# Side-chain swaps in a minibinder against a CheW-like protein

The target is a CheW-like domain-containing protein from Planctomycetia.

Target sequence: MLLLTFQAAGQLYAVDAARIVEVVPRVNLRPLPHAPAFLAGVFEYRGDVVSVVDLGVLLGADPSSDRLNTRIILVDRAAPASTDVAEECDAEASSGPSSRASKPRRRSLLGLIAEQVSDLSSVDPETLIASPVQLPRAPYLGRLAETEHGMAQLITVEKVLEESLAG

Starting binder: GYTLRMRIGKRKVDKDGKFYIFPLEFYLYDKNGNLKLEDDMERLIRKKEFSPKRLRSDLNYLSYLQFQYFVRILQ

In silico complex, binder last:
């Protein structure tokens, strides 16, 4: 599997590249009054309004630095996992009973502010290490991966703010 | 104002052969031709989804975003 590694709160994390739509510069965000501090704001991405989470703040640290190597990793929380088969969206799909399973795909776009975004790392999924600690307040923290940049903890993007941003 | 230049580097392929990787370099110059800021990033496109039209669209949009970001940093 391919992982994009980066830093947040002084530690190394990774996201499955299959979930990444695009990595963009840290653009100006419109603040959300009364929103939690980890919601840095929103911006318009190709006609869609996208919420942006500051991973530094989400992980209990100071806001991510405003340096050039700080990026917004745009993810789709509803995208198929790396092991999933491509959707059956081809032109030969019939409108018959199978259409109940082919409802329009809805994107669940989310921006993640991350520091020192690095190159893709190829990792064998069988070498992933279960986290020794389950953190109820951080359900988005997953397995550990040995990468060329060090030990990274995977972020399960579909679990980032699932209670607050399901909508 | 300012002028943004973008250079696209040589296309790469990831270790698993699933993505094209396009290195991008951005340079911001002032009205006198002085370099004020530079940055680099990578655009990842799945091989199954690649087209020259998609790449052109992505590069245009990324250039727009990068310009806005650079101008903000300088103010």
């Amino acid at each position: 599997m391919l992982l994009l590694t980066f830093q947040a709160a002084g530690q190394l994390y990774a996201v499955d590249a299959a979930r990444i739509v695009e990595v963009v510069p840290r653009v100006n965000l419109r603040p959300l009054p009364h929103a939690p501090a980890f919601l840095a704001g929103v911006f318009e991405y190709r006609g869609d309004v996208v919420s942006v989470v500051d991973l530094g703040v989400l992980l209990g640290a100071d806001p991510s630095s405003d340096r050039l190597n700080t990026r917004i990793i745009l993810v789709d929380r509803a995208a198929p996992a790396s092991t999933d088969v491509a959707e059956e969206c081809d032109a030969e799909a019939s409108s018959g009973p199978s259409s109940r399973a082919s409802k329009p795909r809805r994107r669940s776009l989310l921006g993640l502010i991350a520091e020192q975004v690095s190159d893709l790392s190829s990792v064998d999924p069988e070498t992933l290490i279960a986290s020794p600690v389950q953190l109820p307040r951080a359900p988005y923290l997953g397995r550990l991966a040995e990468t060329e940049h060090g030990m990274a903890q995977l972020i399960t993007v579909e679990k980032v703010l699932e209670e607050s941003l399901a909508g | 104002g300012y002028t943004l230049r973008m250079r696209i580097g040589k296309r790469k392929v990831d270790k698993d052969g699933k993505f094209y990787i396009f290195p991008l370099e951005f340079y911001l110059y002032d009205k006198n031709g002085n370099l004020k800021l530079e940055d680099d990033m990578e655009r990842l496109i799945r091989k199954k989804e690649f087209s020259p039209k998609r790449l052109r669209s992505d590069l245009n949009y990324l250039s727009y975003l990068q310009f806005q970001y650079f101008v903000r940093i300088l103010q």

Every structure and binding effect described here is a computational prediction, not a measurement.

## Asparagine in place of Tyr69

This swap in the binder's helix brings a large predicted loss. Tyr69 lies against target Pro25, Arg26 and Leu68 and hydrogen-bonds to the backbone of target Arg67. Asparagine is probably too short to span that patch, and the mutant cannot be placed reliably on the target.

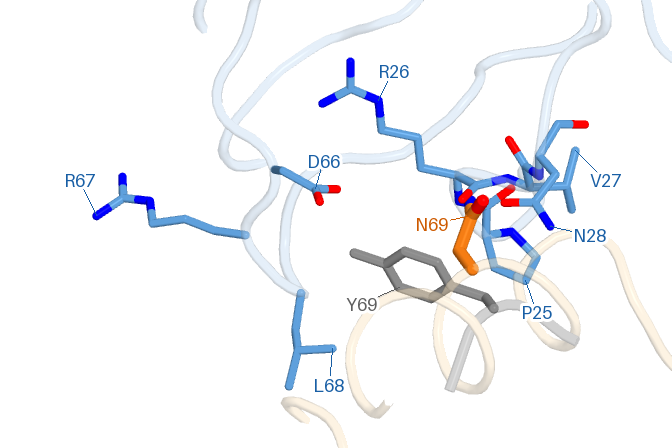
Asparagine (orange) in place of Tyr69 (gray), overlaid on the earlier pose, with target Pro25, Arg26, Arg67 and Leu68 in blue. Each close-up shows one of several predicted models, with close polar atoms joined by dashes; the text follows the consensus of the predictions, so the two can differ.

## Tyrosine in place of Met41, lysines in place of Arg43 and Arg46

With these swaps in its third strand, the mutant ranks far below the start. Met41 touches target Val23, Val24, Pro25 and Arg71, while the arginines hydrogen-bond to the target backbone at Val21, Ala17 and Ala18. No dependable complex emerges, and the three effects cannot be separated.

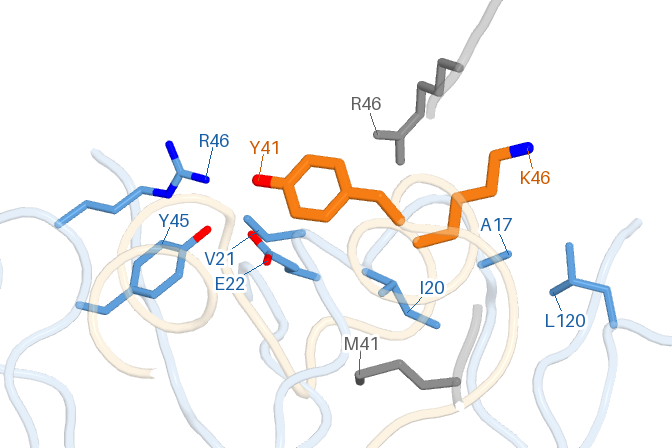
Tyrosine in place of Met41 and lysine in place of Arg46, overlaid on the earlier pose near target Ala17, Val21 and Glu22.

## Lysine in place of Arg46, alanine in place of Leu65, asparagine in place of Tyr69

Predicted affinity is far lower for this combination, and its binding geometry is uncertain. Alanine would probably forfeit much of Leu65's nonpolar contact with target Val24, Pro25 and Val27. However, the Tyr69 swap causes a large predicted loss alone, so its companions cannot be judged.

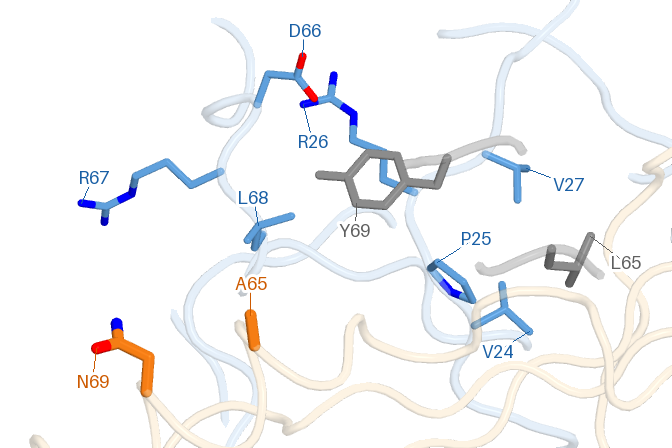
Asparagine in place of Tyr69 and alanine in place of Leu65, overlaid on the earlier pose near target Val24, Pro25 and Leu68.

## Asparagine in place of Arg72

This helix swap is predicted to diminish binding sharply. Arg72 forms a salt bridge with target Asp66 and hydrogen-bonds to the target's Asn28 and Arg26 backbone. The mutant's placement is unresolved, but a short, neutral amide seems unlikely to sustain that network.

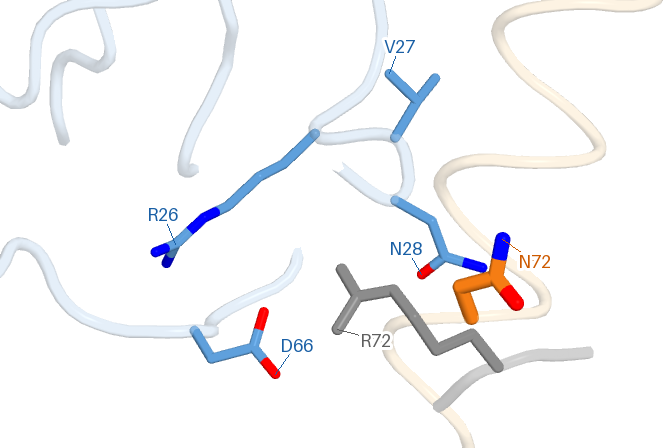
Asparagine in place of Arg72, overlaid on the earlier pose near target Arg26, Asn28 and Asp66.

## Arginine in place of Asp16, valine in place of Phe19, phenylalanine in place of Ser57

Changed in a loop, the second strand and the helix, this mutant is expected to be a much weaker binder. Originally, Asp16 hydrogen-bonds to target Ser122, Phe19 covers target Leu2 and Ala17, and Ser57 hydrogen-bonds to target Arg46. With no trustworthy model of the new contacts, any of the swaps could be responsible.

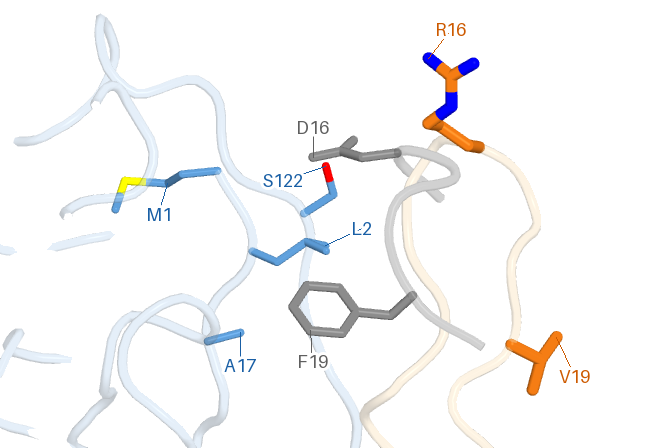
Arginine in place of Asp16 and valine in place of Phe19, overlaid on the earlier pose near target Leu2, Ala17 and Ser122.

## Lysine in place of Leu44

A large predicted loss follows this third-strand swap. Leu44 rests on target Leu120, and bringing a charge against that nonpolar surface is probably costly, although where the mutant sits is unclear.

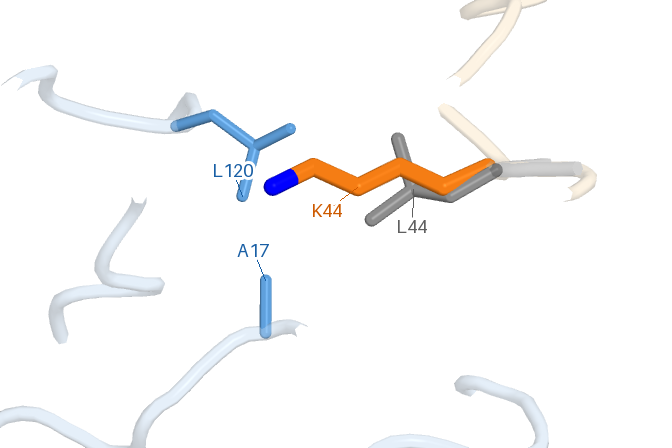
Lysine in place of Leu44, overlaid on the earlier pose near target Ala17 and Leu120.

## Valine in place of Leu37, tyrosine in place of Met41, aspartate in place of Tyr61

This mutant ranks far lower than the start, which remains the best design so far. Leu37 only grazes target Leu68, whereas Met41 is well engaged and the helix's Tyr61 lies against target Tyr45 and Arg46, hydrogen-bonding to the nearby backbone. The latter two swaps are the likelier causes, but no reliable complex is available to check.

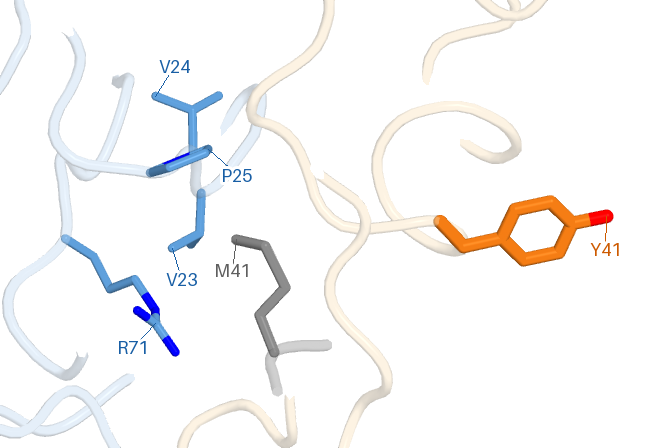
Tyrosine in place of Met41, overlaid on the earlier pose near target Val23, Val24, Pro25 and Arg71.

## Tyrosine in place of Asp39

This third-strand swap is predicted to boost binding greatly. Aspartate offers only a salt bridge to target Arg71. Tyrosine hydrogen-bonds to that arginine and also packs against it and target Leu68 and Asn69, suggesting that covering this patch is worth more than the charge pair.

Contacts shift elsewhere too: binder Phe19, Ile21 and Leu37 now meet target Ala18, Leu120 and Leu68, respectively. Binder Asp16 and Phe19 leave target Leu2, and Asp16 loses its hydrogen bond. Tyr39 is carried forward in the new best design so far.

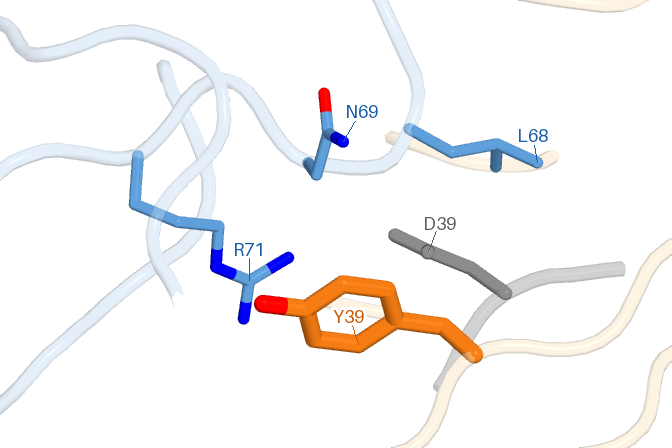
Tyrosine in place of Asp39, with target Leu68, Asn69 and Arg71.

## Alanine in place of Lys53

Predicted affinity is essentially unchanged by this helix swap. Neither side chain makes lasting contact with the target, which probably explains the indifference. Lys53 stays.

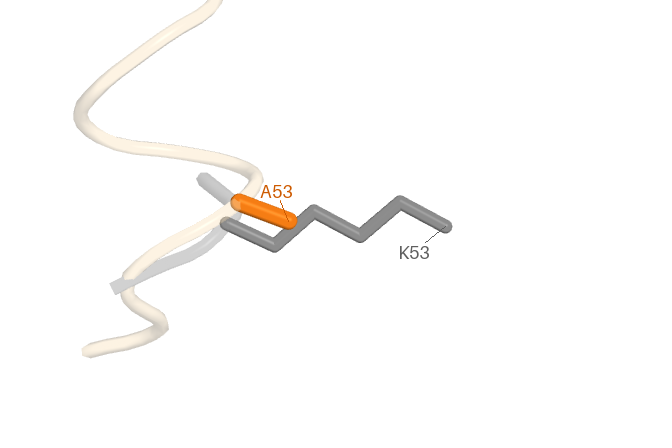
Alanine in place of Lys53, with no target residue near enough to draw.

## Arginine in place of Asp14, phenylalanines in place of Met41 and Leu44

Together these swaps give a large predicted loss against the best design so far. In the binder's loop, Arg14 adds contact with target Leu120, and Phe41 reaches target Arg71. However, Phe44 lacks the contacts leucine now makes with target Leu2 and Ala17, and binder Ile21 and Glu42 lose their hold on target Leu120. The bulkier side chains may disturb their neighbours' fit.

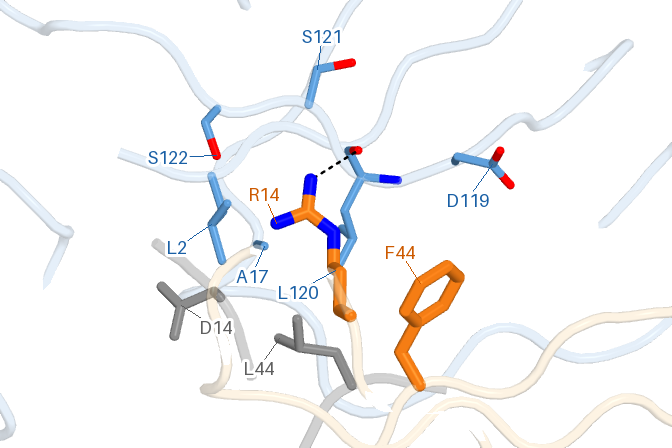
Phenylalanine in place of Leu44 and arginine in place of Asp14, with target Leu2, Ala17 and Leu120.

## Tryptophan in place of Met41, asparagine in place of Glu42, serine in place of Gln66

This mutant is expected to be a far weaker binder. Trp41 adds contacts with target Leu4 and Val117, and Asn42 touches target Leu120. In the helix, Ser66 loses glutamine's hydrogen bond to target Arg71 and scarcely reaches target Pro25, while binder Ile73 leaves target Leu68. The new strand contacts may not repay those lost along the helix.

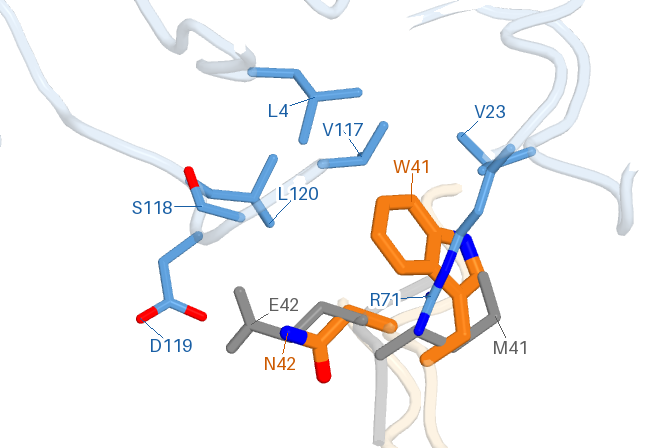
Tryptophan in place of Met41 and asparagine in place of Glu42, with target Leu4, Val23, Val117 and Leu120.

## Serine in place of Tyr69

With serine here, predicted affinity is lower. It still touches target Pro25 but gives up target Arg26, Arg67 and Leu68, including the backbone hydrogen bond. As with asparagine, a small polar group appears unable to replace the ring's reach.

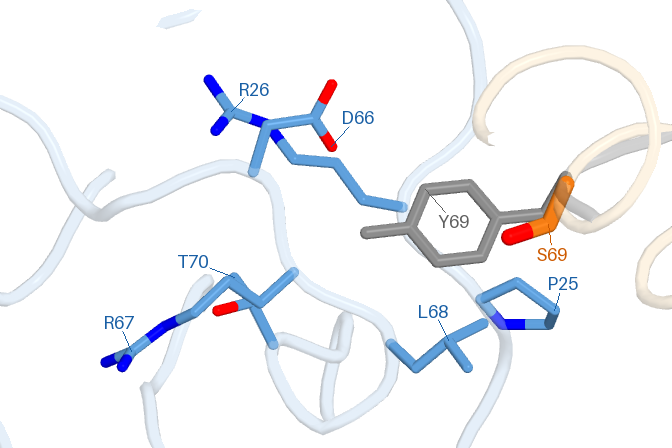
Serine in place of Tyr69, with target Pro25, Arg26, Arg67 and Leu68.

## Glutamine in place of Arg43

This third-strand mutant ranks far lower. Arg43 lies against acidic target Glu22, so glutamine may sacrifice packing or electrostatic attraction. The mutant's placement is too uncertain to tell which.

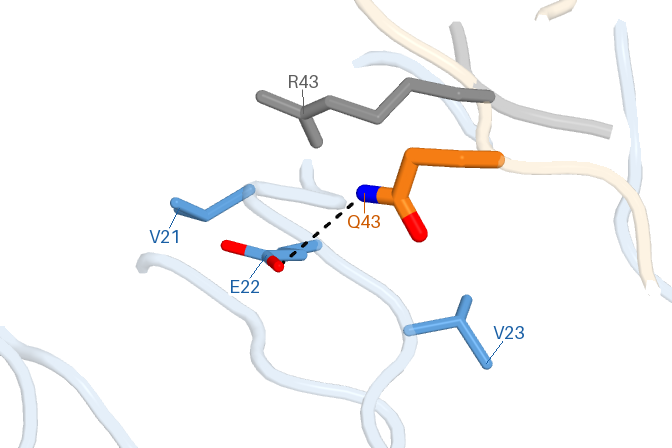
Glutamine in place of Arg43, with target Val21, Glu22 and Val23.

## Leucine in place of Met41, isoleucine in place of Arg46, glutamate in place of Arg72

These swaps are predicted to diminish binding greatly, and no convincing complex results. Isoleucine's side chain cannot reproduce binder Arg46's hydrogen bonds to the target backbone, and Glu72 would face the like charge of target Asp66. Both are plausible causes, though no swap is isolated.

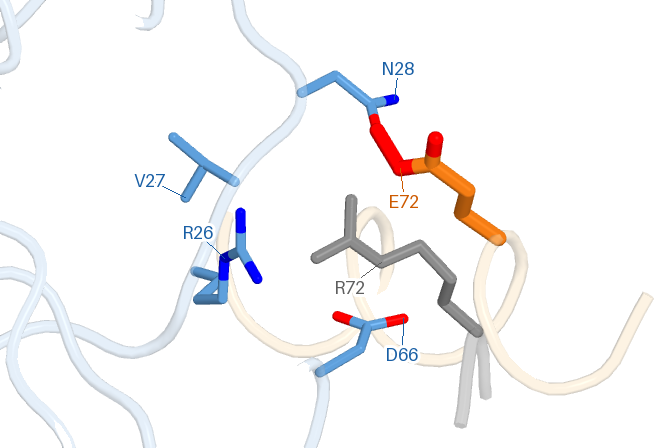
Glutamate in place of Arg72, with target Arg26, Asn28 and Asp66.

## Phenylalanine in place of Glu42, lysine in place of Arg43, methionine in place of Phe70

This combination yields a predicted gain. Glu42 hydrogen-bonds to the target backbone but sits near the like charge of target Asp119; Phe42 instead covers nonpolar target Leu4 and Leu120. Lys43 forms a salt bridge with target Glu22, and Met70 preserves the helix's contact with target Leu68. Binder Phe19 also picks up target Leu2 and Ala17.

Less repulsion and better packing could explain the result, but no single swap can be credited. All three are carried forward in the new best design so far.

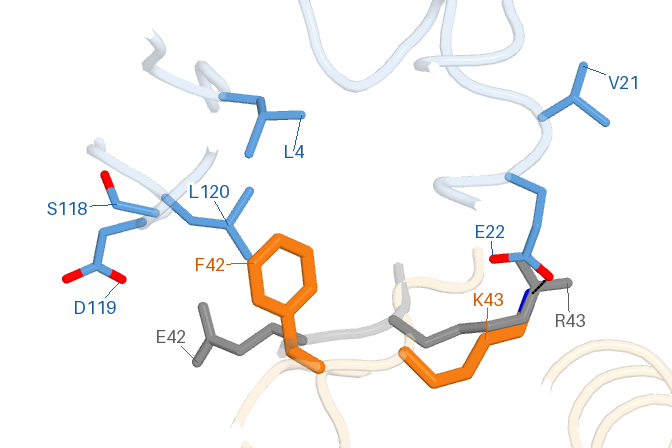
Phenylalanine in place of Glu42 and lysine in place of Arg43, with target Leu4, Glu22, Asp119 and Leu120.

## Tryptophan in place of Asp16, histidine in place of Lys43, glutamine in place of Asp58

The mutant ranks about level with the best design so far and is not kept. Trp16 trades a hydrogen bond for packing against target Met1, Ser122 and Val123. His43 still touches target Glu22 but loses the salt bridge. Gln58 gives up a salt bridge to target Arg46 while removing a like charge near target Glu22. These effects may cancel.

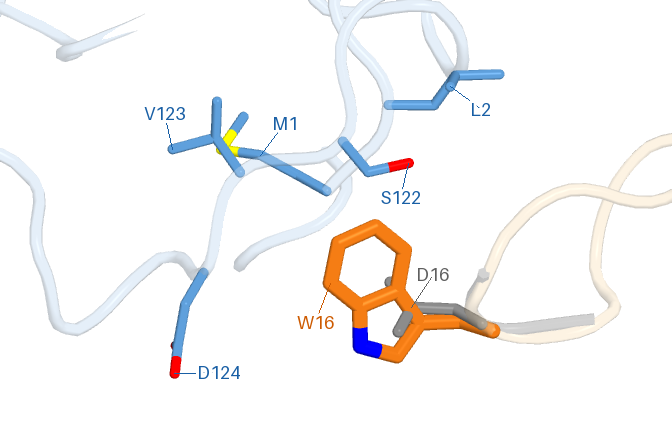
Tryptophan in place of Asp16, with target Met1, Ser122 and Val123.

## Phenylalanine in place of Ile73

Predicted affinity holds steady with this helix swap. The ring adds contact with target Asp66, but binder Leu37 and Met70 leave target Leu68, perhaps an even exchange. Ile73 stays.

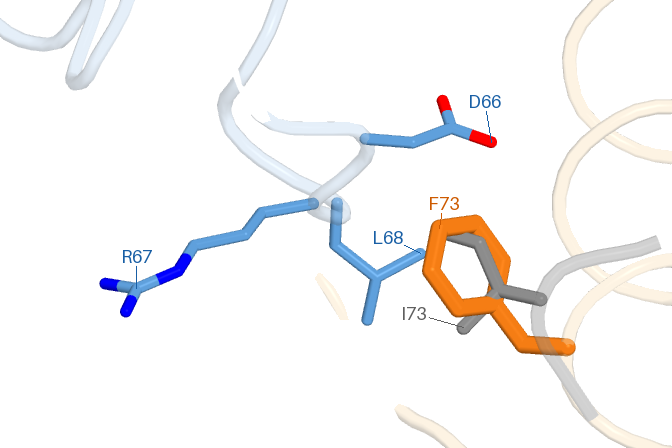
Phenylalanine in place of Ile73, with target Asp66, Arg67 and Leu68.

## Tyrosine in place of Phe19

This second-strand swap brings no clear predicted gain or loss. Either ring covers target Leu2 and Ala17. Tyrosine hydrogen-bonds to the backbone of target Ala18, but packing against that residue is lost, possibly offsetting the benefit. Phe19 stays.

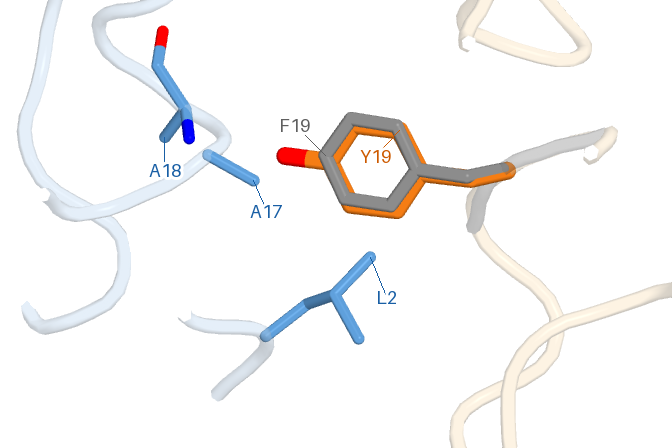
Tyrosine in place of Phe19, with target Leu2, Ala17 and Ala18.

## The overall design and what the target wants

The best design overall has tyrosine in place of Asp39, phenylalanine in place of Glu42, lysine in place of Arg43 and methionine in place of Phe70. It ranks far higher than the start, and its interface is predicted with confidence.

Final binder: GYTLRMRIGKRKVDKDGKFYIFPLEFYLYDKNGNLKLEYDMFKLIRKKEFSPKRLRSDLNYLSYLQFQYMVRILQ

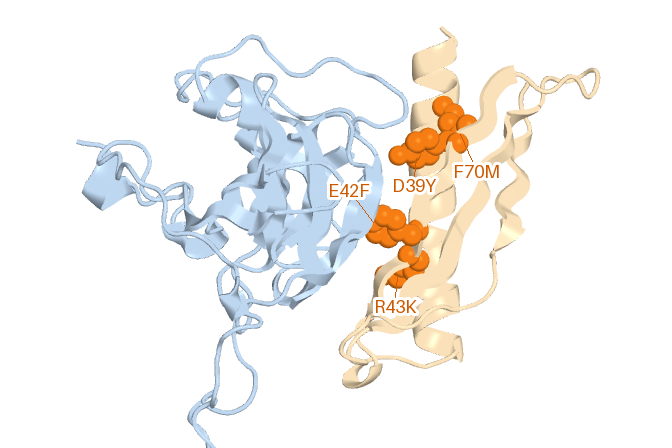
The whole final complex, with the target pale blue, the binder pale orange and side chains that differ from the start as orange spheres.

Along the binder's third strand, the predictions favor tyrosine at 39, covering target Leu68, Asn69 and Arg71, and nonpolar leucine at 44. They also favor an aromatic ring at 42 against target Leu4 and Leu120 with lysine at 43 beside target Glu22, although that gain comes from combined swaps.

Along the helix, they favor a large aromatic side chain at 69, spanning target Pro25 and Leu68, and arginine at 72, reaching target Asn28 and Asp66. Binder Met41, Arg46, Tyr61, Leu65 and Gln66 are prudent to keep, though each is changed only in combination. Positions 19 and 73 tolerate the similar side chains tried.

The predictions disfavor small polar residues at binder positions 69 and 72, lysine at 44 and glutamine at 43. They also caution against adding bulk that makes new contacts at the expense of existing ones.